# Nanobody variants against an Allacma fusca FMN reductase-like protein

The target was the NADPH-dependent FMN reductase-like domain-containing protein from Allacma fusca.

Target sequence: MATPNKLKIVVFYGSTRTGRLVERVGAFVKKVLVDKGLEPLIFDPEEMNFEMLKCALHFYPNRDDAPQWLKDADAVIRDADGFLVVSTEYNSSIPPALSNMLDHFPPASFRHRPVGILTYAKGYWGGIRAGVVLKPFLSDFGLVTIPANCPIPTAGEVFDAAGNCKEERIAKRVERLVNELRWYSAALKSYRSIETLPPPPMNALA

Starting nanobody, numbered sequentially along the chain: QVQLVESGGGLVQVGGSLRLSCVVSGSGSISSDNGWYRQAPGKRREMVADIDRSGILFYAGSVKGRFTISRDNAKKTSYLQMNNVKPEDTGVYYCRLNRRPFYWGQGTQVTVSS

Co-folded model of the target and the binder:
């Protein structure tokens, strides 16, 4: 009855708009993460109610003065083994709710963990342009973006309201992303226990 | 603030049934994502069942078909119905509510005896 250690995956949702598809797409992704033996921890900007950024955690002169909820959220990020972004595309770029949420946290809290990128859209491009923009954005947090791409076109037709995926090809694309994220998460977690971490780049200290 | 109080734990025989409850008090509600986790001695806390804000249900493979999560928004209560329990179901069961970012209850012990 040995149970393998479950890797903790923080999942960032990217939309707060009415009727948002992330509830369907995210539910399917969560099912895949659970089925693969991972522990998903959902950061939903709608549920967490991030206000427009005024002071990121690392800019408080005294961290004790930061709101407790922000410190608690940061602790969850620091304890994660890997990350997954589940995002739509607004004007070829990152939705404001996603960038605002992530910008609350210091890059130091993310460093040396992998991140998967899943994008979706109602149209044919599947949010792939946001995916391209997300790579340098996430890299500035010290995250390692994994090679797998997971753009999902026509997401409103692919996913039903219960979060079931109607297309086997898309389901397999999500499974491939999650399998790769699991591999990198396990590998980097294992290696962090063996070797002293490299010093942060100068921009991660800002 | 938000507090979660679990109840309904106890001793249950193999194959038996038990119903756990989690009441949200203070300014919280049960309409957010909420779930049940368990921790056996010497093991990490693991997800058992979860219901998201849209009402979609998630179960660990080890409990699928035996456990049912539900909630009552008016009573601010989450329920875990445990049927056909097995020795491996023994542990402390915690309620979690997704807010900023998570609230946890103090836990309720479930012990499955032969």
């Amino acid at each position: 009855m040995a149970t393998p250690n479950k890797l903790k995956i923080v999942v960032f949702y990217g939309s707060t708009r009415t009727g948002r598809l992330v509830e369907r797409v995210g539910a399917f992704v969560k099912k895949v993460l659970v089925d693969k033996g991972l522990e998903p921890l959902i950061f939903d900007p709608e549920e967490m109610n991030f206000e427009m950024l005024k002071c990121a955690l690392h800019f408080y002169p005294n961290r004790d003065d930061a709101p407790q909820w922000l410190k608690d959220a940061d602790a969850v990020i620091r304890d994660a083994d890997g990350f997954l972004v589940v995002s739509t595309e607004y004007n070829s770029s990152i939705p404001p709710a996603l960038s605002n949420m992530l910008d609350h946290f210091p890059p130091a809290s993310f460093r040396h963990r992998p991140v998967g990128i899943l994008t979706y859209a109602k149209g044919y491009w599947g949010g792939i342009r946001a995916g391209v923009v997300l790579k340098p954005f996430l890299s500035d947090f010290g995250l390692v973006t994994i090679p797998a791409n997971c753009p999902i076109p026509t997401a409103g037709e692919v996913f039903d309201a219960a979060g079931n995926c109607k297309e086997e090809r898309i389901a397999k694309r999500v499974e491939r992303l999650v399998n790769e994220l699991r591999w990198y998460s396990a590998a980097l977690k294992s290696y962090r226990s063996i070797e002293t971490l490299p010093p942060p780049p100068m921009n991660a200290l800002a | 603030q938000v507090q979660l109080v679990e109840s309904g734990g106890g001793l249950v025989q193999v194959g038996g049934s038990l119903r756990l409850s989690c009441v949200v008090s203070g300014s919280g509600s049960i309409s957010s994502d909420n779930g049940w986790y368990r921790q056996a001695p010497g093991k990490r806390r693991e997800m058992v069942a979860d219901i998201d804000r849209s009402g979609i249900l998630f179960y660990a493979g080890s409990v699928k078909g035996r456990f049912t999560i539900s909630r009552d928004n008016a009573k601010k209560t989450s329920y875990l119905q445990m049927n056909n329990v097995k020795p491996e179901d023994t542990g402390v069961y915690y309620c979690r509510l997704n807010r900023r970012p998570f609230y946890w209850g103090q836990g309720t012990q479930v012990t499955v005896s032969s």

All structures and binding effects described here were computed rather than measured.

1. D52N altered a CDR2 residue that only grazed target A27. Once it was introduced, the nanobody became a tighter predicted binder, and this variant replaced the starting design as the reference. N52 lay lightly against target E23 and A27, while binder R53 gained packing against target E23 and E47. Removing a negative charge near these glutamates probably let the neighbouring arginine settle closer.

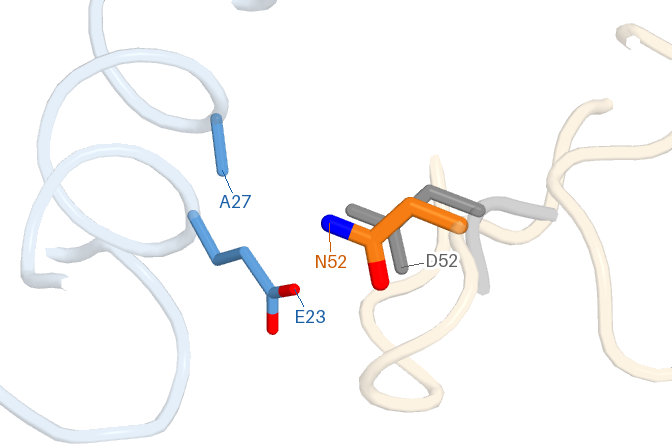
D52N beside target E23 and A27, with the old side chain in gray, the new one in orange and target residues in blue. These views use one predicted model apiece and draw its polar contacts as dashes; the text counts only contacts that most of the models share.

2. S32Y/R53A/I56H/F58W spanned CDR1 and CDR2. S32 had hydrogen-bonded to target E47, and R53 had formed salt bridges with E23 and E47. I56 had rested on target A27 and A162, and F58 on A27, K30 and K31. The change hurt predicted binding severely and was dropped. The variant could not be placed reliably on the target, and no single substitution could be blamed.

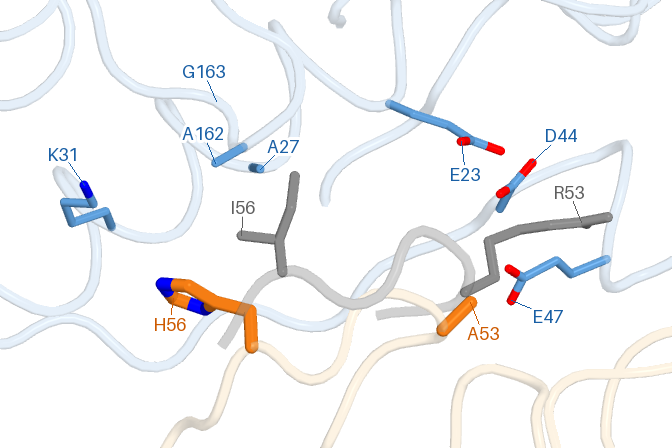
R53A and I56H with target E23, A27, E47 and A162.

3. R53Q/S54I/F58V/F102I replaced the same arginine and CDR2 phenylalanine, along with S54, which hydrogen-bonded to target E23, and CDR3 F102, which lay against target L41, F43 and V76. With the reference as the baseline, these substitutions sharply lowered predicted affinity and were not kept. No dependable binding mode emerged. Losing two aromatic rings together with the polar contacts may have removed too much of the interface.

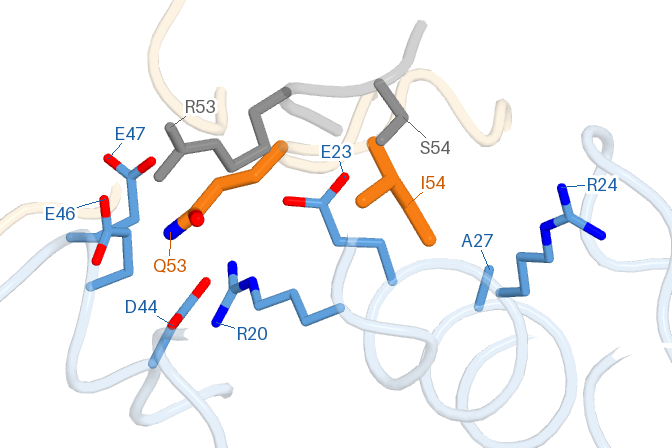
R53Q and S54I, laid onto the reference pose, near target R20, E23 and E47.

4. F58Y/N98Q/R99K/P101H combined one CDR2 substitution with three in CDR3. F58 had lain along the target helix bearing A27, K30 and K31. N98 had brushed target I42 and E47, R99 had brushed E47 and M48, and P101 had sat against F43, M48, D72 and A73. Predicted affinity improved, and the variant became the reference.

Y58 hydrogen-bonded to the backbone of target A27 and packed against K30, K31 and V34. Q98 bonded to the backbone of target I42, K99 stayed peripheral, and H101 leaned on target W69. In the framework, binder R44 gained a salt bridge to target D81, and binder M47 gained packing and a backbone hydrogen bond with target E39. Binder R53 and S54 lost their bonds to target E23. The new backbone bonds plausibly outweighed that loss, though the credit could not be divided.

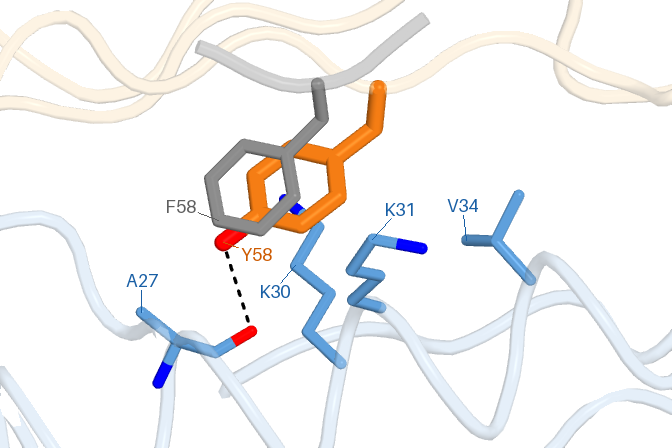
F58Y with target A27, K30, K31 and V34.

5. S32R/S54Y/R96L/R100N replaced three residues in light contact with target E47, E23 and L41, respectively, plus CDR3 R100. That arginine had bonded to the backbone of target M48 and N49, packed against M48 and W69, and paired with E51. With these substitutions, the nanobody became a much weaker predicted binder, and the reference stood.

R32 formed a salt bridge with target E47, and Y54 hydrogen-bonded to E23. N100 made a backbone bond to target E47 and still touched M48, but lacked the arginine's other contacts. Their loss was a likely cost, which the gains elsewhere did not offset.

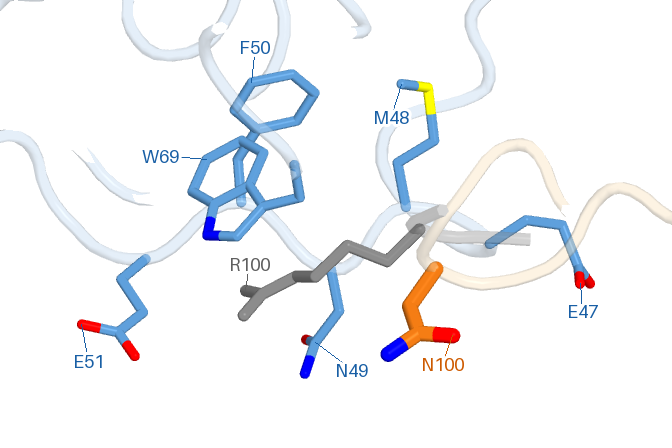
R100N with target E47, M48, N49, E51 and W69.

6. F102V changed a CDR3 residue then nestled among target L41, F43, M48, D72, A73 and V76. The change greatly hurt modelled binding and was discarded. V102 had no consistent contact with the target, and the framework lost its links to target E39 and D81, although binder S54 and H101 each gained a hydrogen bond. Valine is hydrophobic but was probably too short to fill this largely nonpolar pocket.

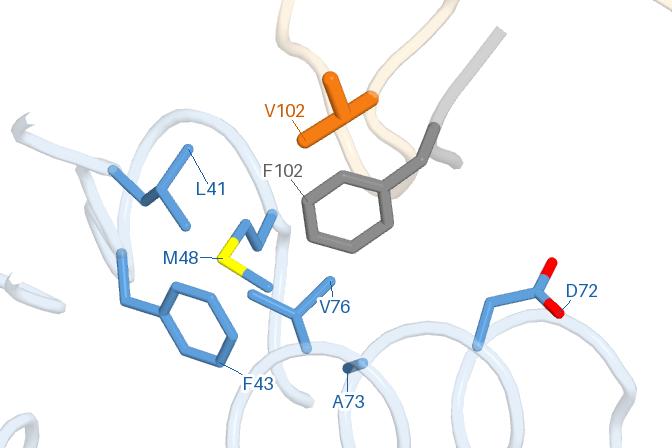
F102V among target L41, F43, M48, D72, A73 and V76.

7. D50N neutralized the CDR2 aspartate that formed a salt bridge with target K30. Against the reference, it lowered predicted affinity by a large margin, so D50 stayed. N50 still hydrogen-bonded to the lysine, and binder D33 picked up a salt bridge to it, while binder M47 lost its backbone bond to target E39. Because the two side chains are nearly the same shape, the result suggested that the charge was needed at this particular position.

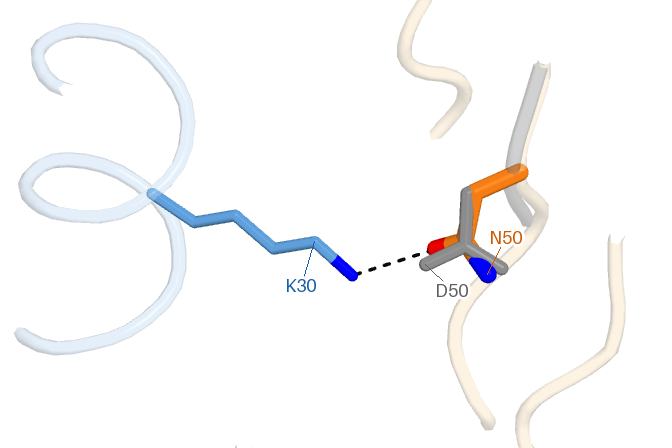
D50N beside target K30.

8. R53Q/S54Q/Q98E/R100K affected CDR2 and CDR3. R53 had paired with target E47, S54 had grazed E23, Q98 had bonded to the I42 backbone, and R100 had engaged M48, N49, E51 and W69. Predicted affinity fell far below that of the reference, which was retained. The modelled placement was too uncertain to read contacts from. Possible causes included a new negative charge facing an acidic region and lysine's more limited hydrogen bonding compared with arginine.

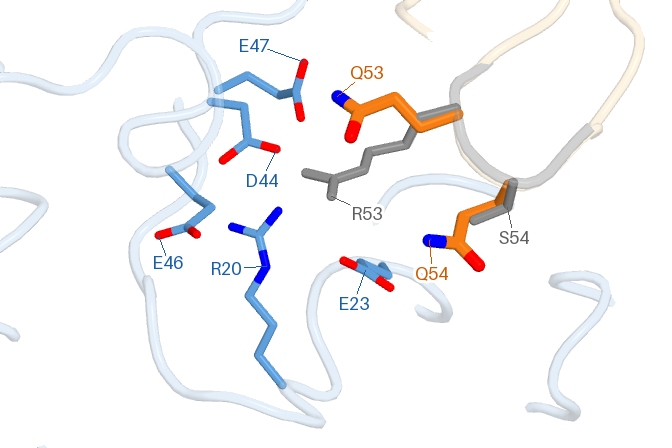
R53Q and S54Q, superimposed on the reference pose, near target R20, E23 and E47.

9. K99W put a bulky ring in place of a CDR3 lysine that just reached target E47 and M48. With it, the nanobody became a weaker predicted binder, and K99 was kept. W99 found no lasting contact, while neighbouring binder R100 lost its packing on target M48 and its bonds to the M48 and N49 backbone. The tryptophan may have disturbed the loop and displaced the arginine.

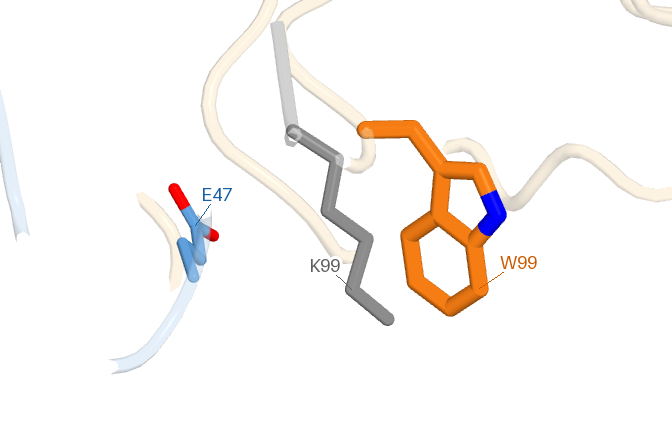
K99W near target E47.

10. R100E reversed the charge of the CDR3 residue that held target M48, N49, E51 and W69. The change hurt predicted binding and was not carried forward. E100 only skimmed target E47 and M48, and binder F102 lost its packing against target D72. Glutamate cannot donate the side-chain hydrogen bonds that arginine offers, and was probably repelled by target E47 and E51.

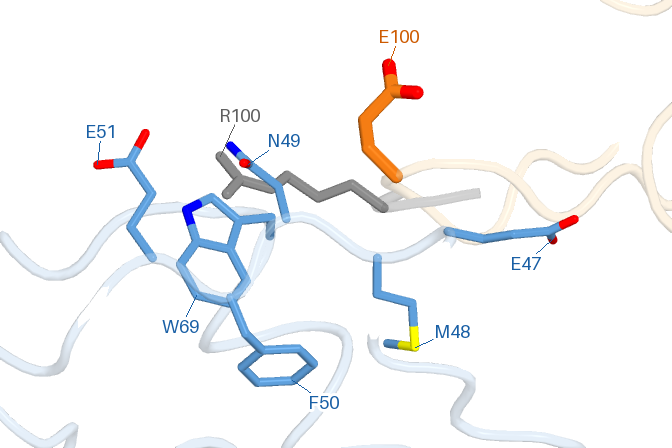
R100E with target E47, M48, N49, E51 and W69.

11. R53S shortened a CDR2 residue that packed against and paired with target E47, but also lay near the like-charged target R20. It kept predicted affinity at about the baseline, leaving the reference unchanged. S53 made only faint contact with target E47, and binder R44 lost its salt bridge to target D81. Relief from repulsion by R20 may have balanced the lost attraction. The result also suggested that removing R53 did not by itself explain variants 2, 3 and 8.

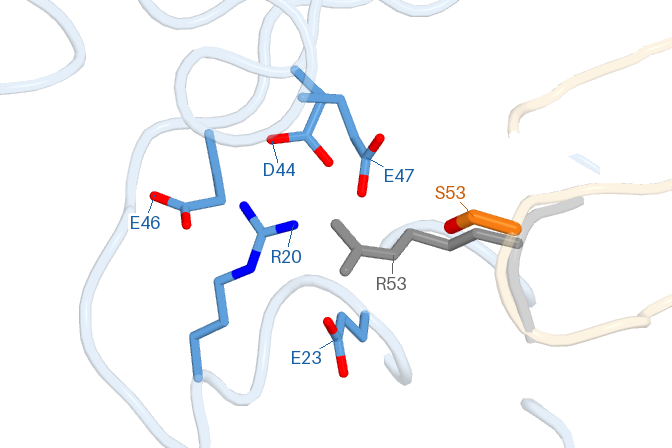
R53S near target R20, E23 and E47.

12. G28I/S32G/G55D/H101A touched all three CDRs. G28 and G55 had made no regular contact, S32 had grazed target E47, and H101 had rested on target W69. Predicted affinity was roughly retained, and the reference did not change. I28 and D55 stayed clear of the target, G32 and A101 made only marginal contacts, and binder R53 lost its packing on target E47. These positions appeared tolerant, although opposing effects could have cancelled.

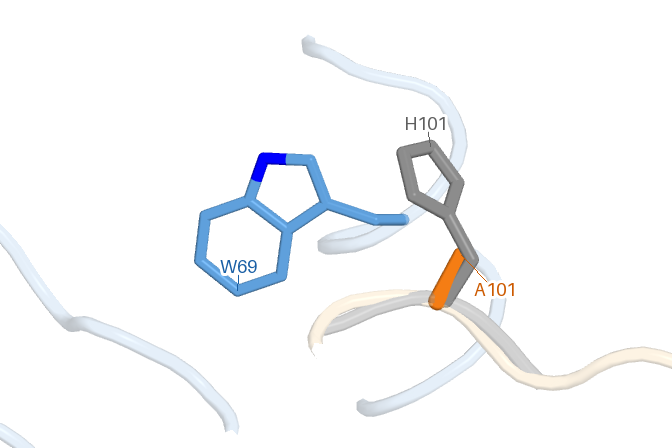
H101A beside target W69.

13. I56R/Y59L/R100V replaced CDR2 I56, which lay against target A162, Y59, which brushed target V34, and CDR3 R100, with its contacts to target M48, N49, E51 and W69. Once these were introduced, the nanobody became a far weaker predicted binder, and they were set aside. No convincing docked position was found. Valine could not have reproduced the polar contacts of R100, but the other two substitutions may also have contributed.

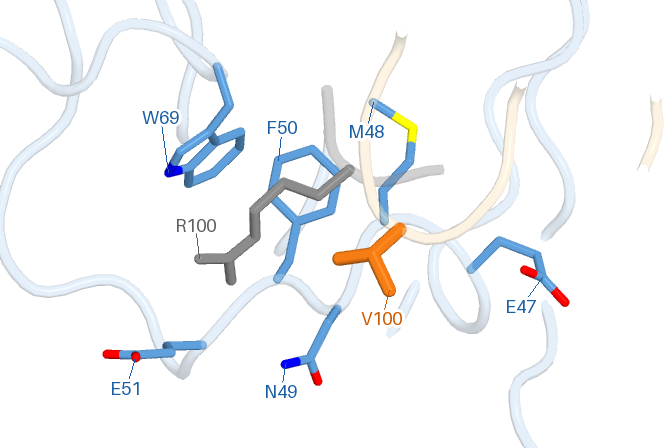
R100V with target E47, M48, N49, E51 and W69.

14. G28I/R53K/S54N changed a CDR1 glycine away from the interface, the arginine paired with target E47, and the serine that grazed target E23. The change helped predicted binding, and this variant became the reference.

K53 formed salt bridges with both target E23 and E47, though it remained near R20, and N54 hydrogen-bonded to E23. Binder R96 gained packing on target L41, and binder R100 on target N49. I28 still made no stable contact. Renewed engagement of E23 was the likeliest explanation, but none of the three substitutions was tested alone.

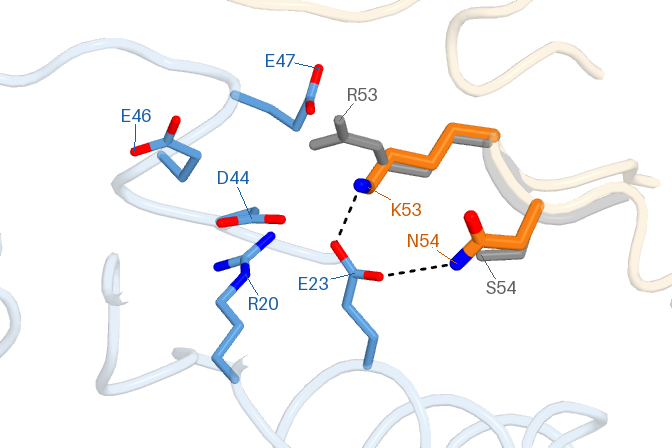
R53K and S54N near target R20, E23 and E47.

15. Y58Q removed the CDR2 ring that packed against target K30, K31 and V34 and carried the hydroxyl bonded to the A27 backbone. Relative to the reference, it lowered predicted affinity steeply, so Y58 remained. Q58 still touched both lysines but lost target V34 and the hydrogen bond. A flexible amide was apparently a poor substitute for a flat ring that covered the helix and positioned a hydroxyl.

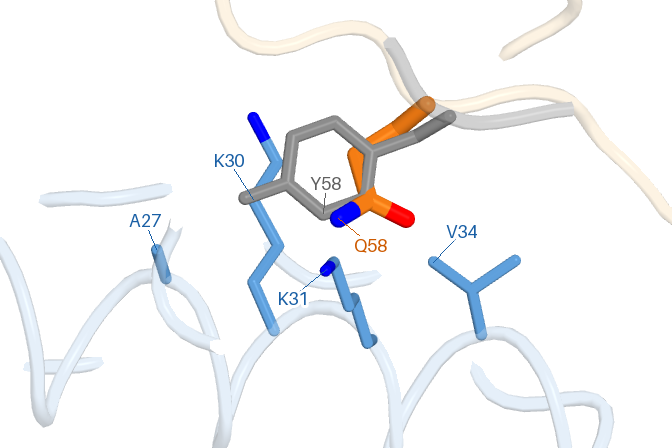
Y58Q with target A27, K30, K31 and V34.

16. R96L replaced a CDR3 arginine that packed against target L41. Predicted affinity stayed close to that of the reference, and the substitution was not adopted. L96 made no persistent contact, and binder R44 lost a backbone bond to target N5. The L41 contact seemed dispensable, which also made R96L an unlikely sole cause of the drop in variant 5.

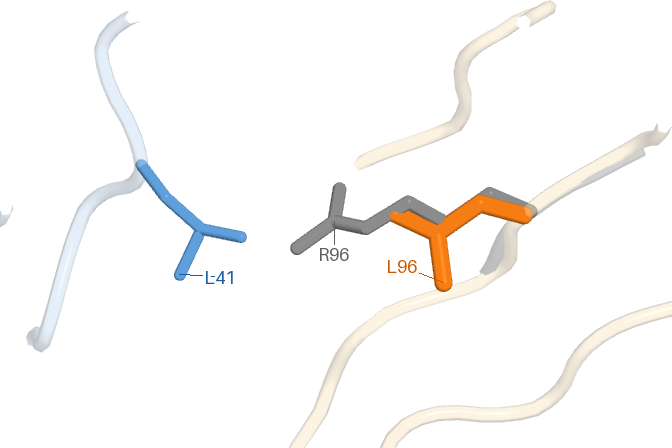
R96L near target L41.

The best design overall was variant 14, carrying G28I/D52N/R53K/S54N/F58Y/N98Q/R99K/P101H. It was predicted to bind far better than the starting nanobody, with a confidently modelled interface.

Final sequence: QVQLVESGGGLVQVGGSLRLSCVVSGSISISSDNGWYRQAPGKRREMVADINKNGILYYAGSVKGRFTISRDNAKKTSYLQMNNVKPEDTGVYYCRLQKRHFYWGQGTQVTVSS

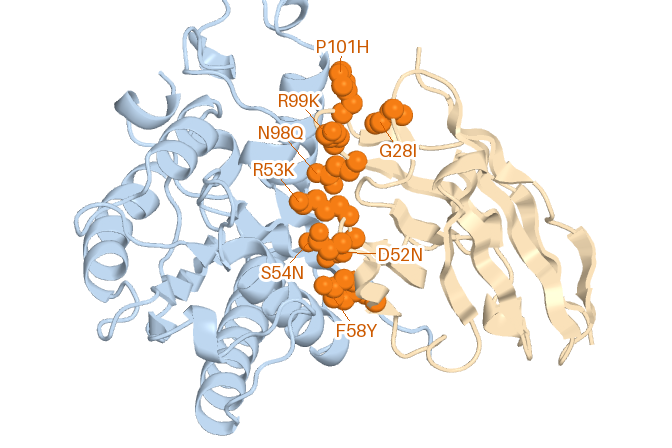
The whole final complex, with the target in pale blue, the binder in pale orange and side chains that differ from the start as orange spheres.

The predictions favored a binder built around four positions. These were a large aromatic at 102 for the pocket around target F43, A73 and V76, an aspartate at 50 opposite target K30, a tyrosine at 58 along the helix from target A27 to V34, and an arginine at 100 reaching target M48, N49, E51 and W69. Shrinking 102, neutralizing 50 or removing the ring at 58 each carried a large predicted cost, and every variant that replaced R100 fared worse.

Near target E23 and E47, the predictions favored a neutral amide at binder position 52 and, as part of a combined change, lysine at 53 and asparagine at 54, although 53 also accepted serine. Glutamine at 98 and framework M47 supplied hydrogen bonds to the target backbone at I42 and E39. Binder positions 28, 32, 55, 96 and 101 tolerated some variation. Beyond weakening the four main positions, the models argued against tryptophan at 99 and against acidic side chains at 52 or 100, where they would face the target's glutamates.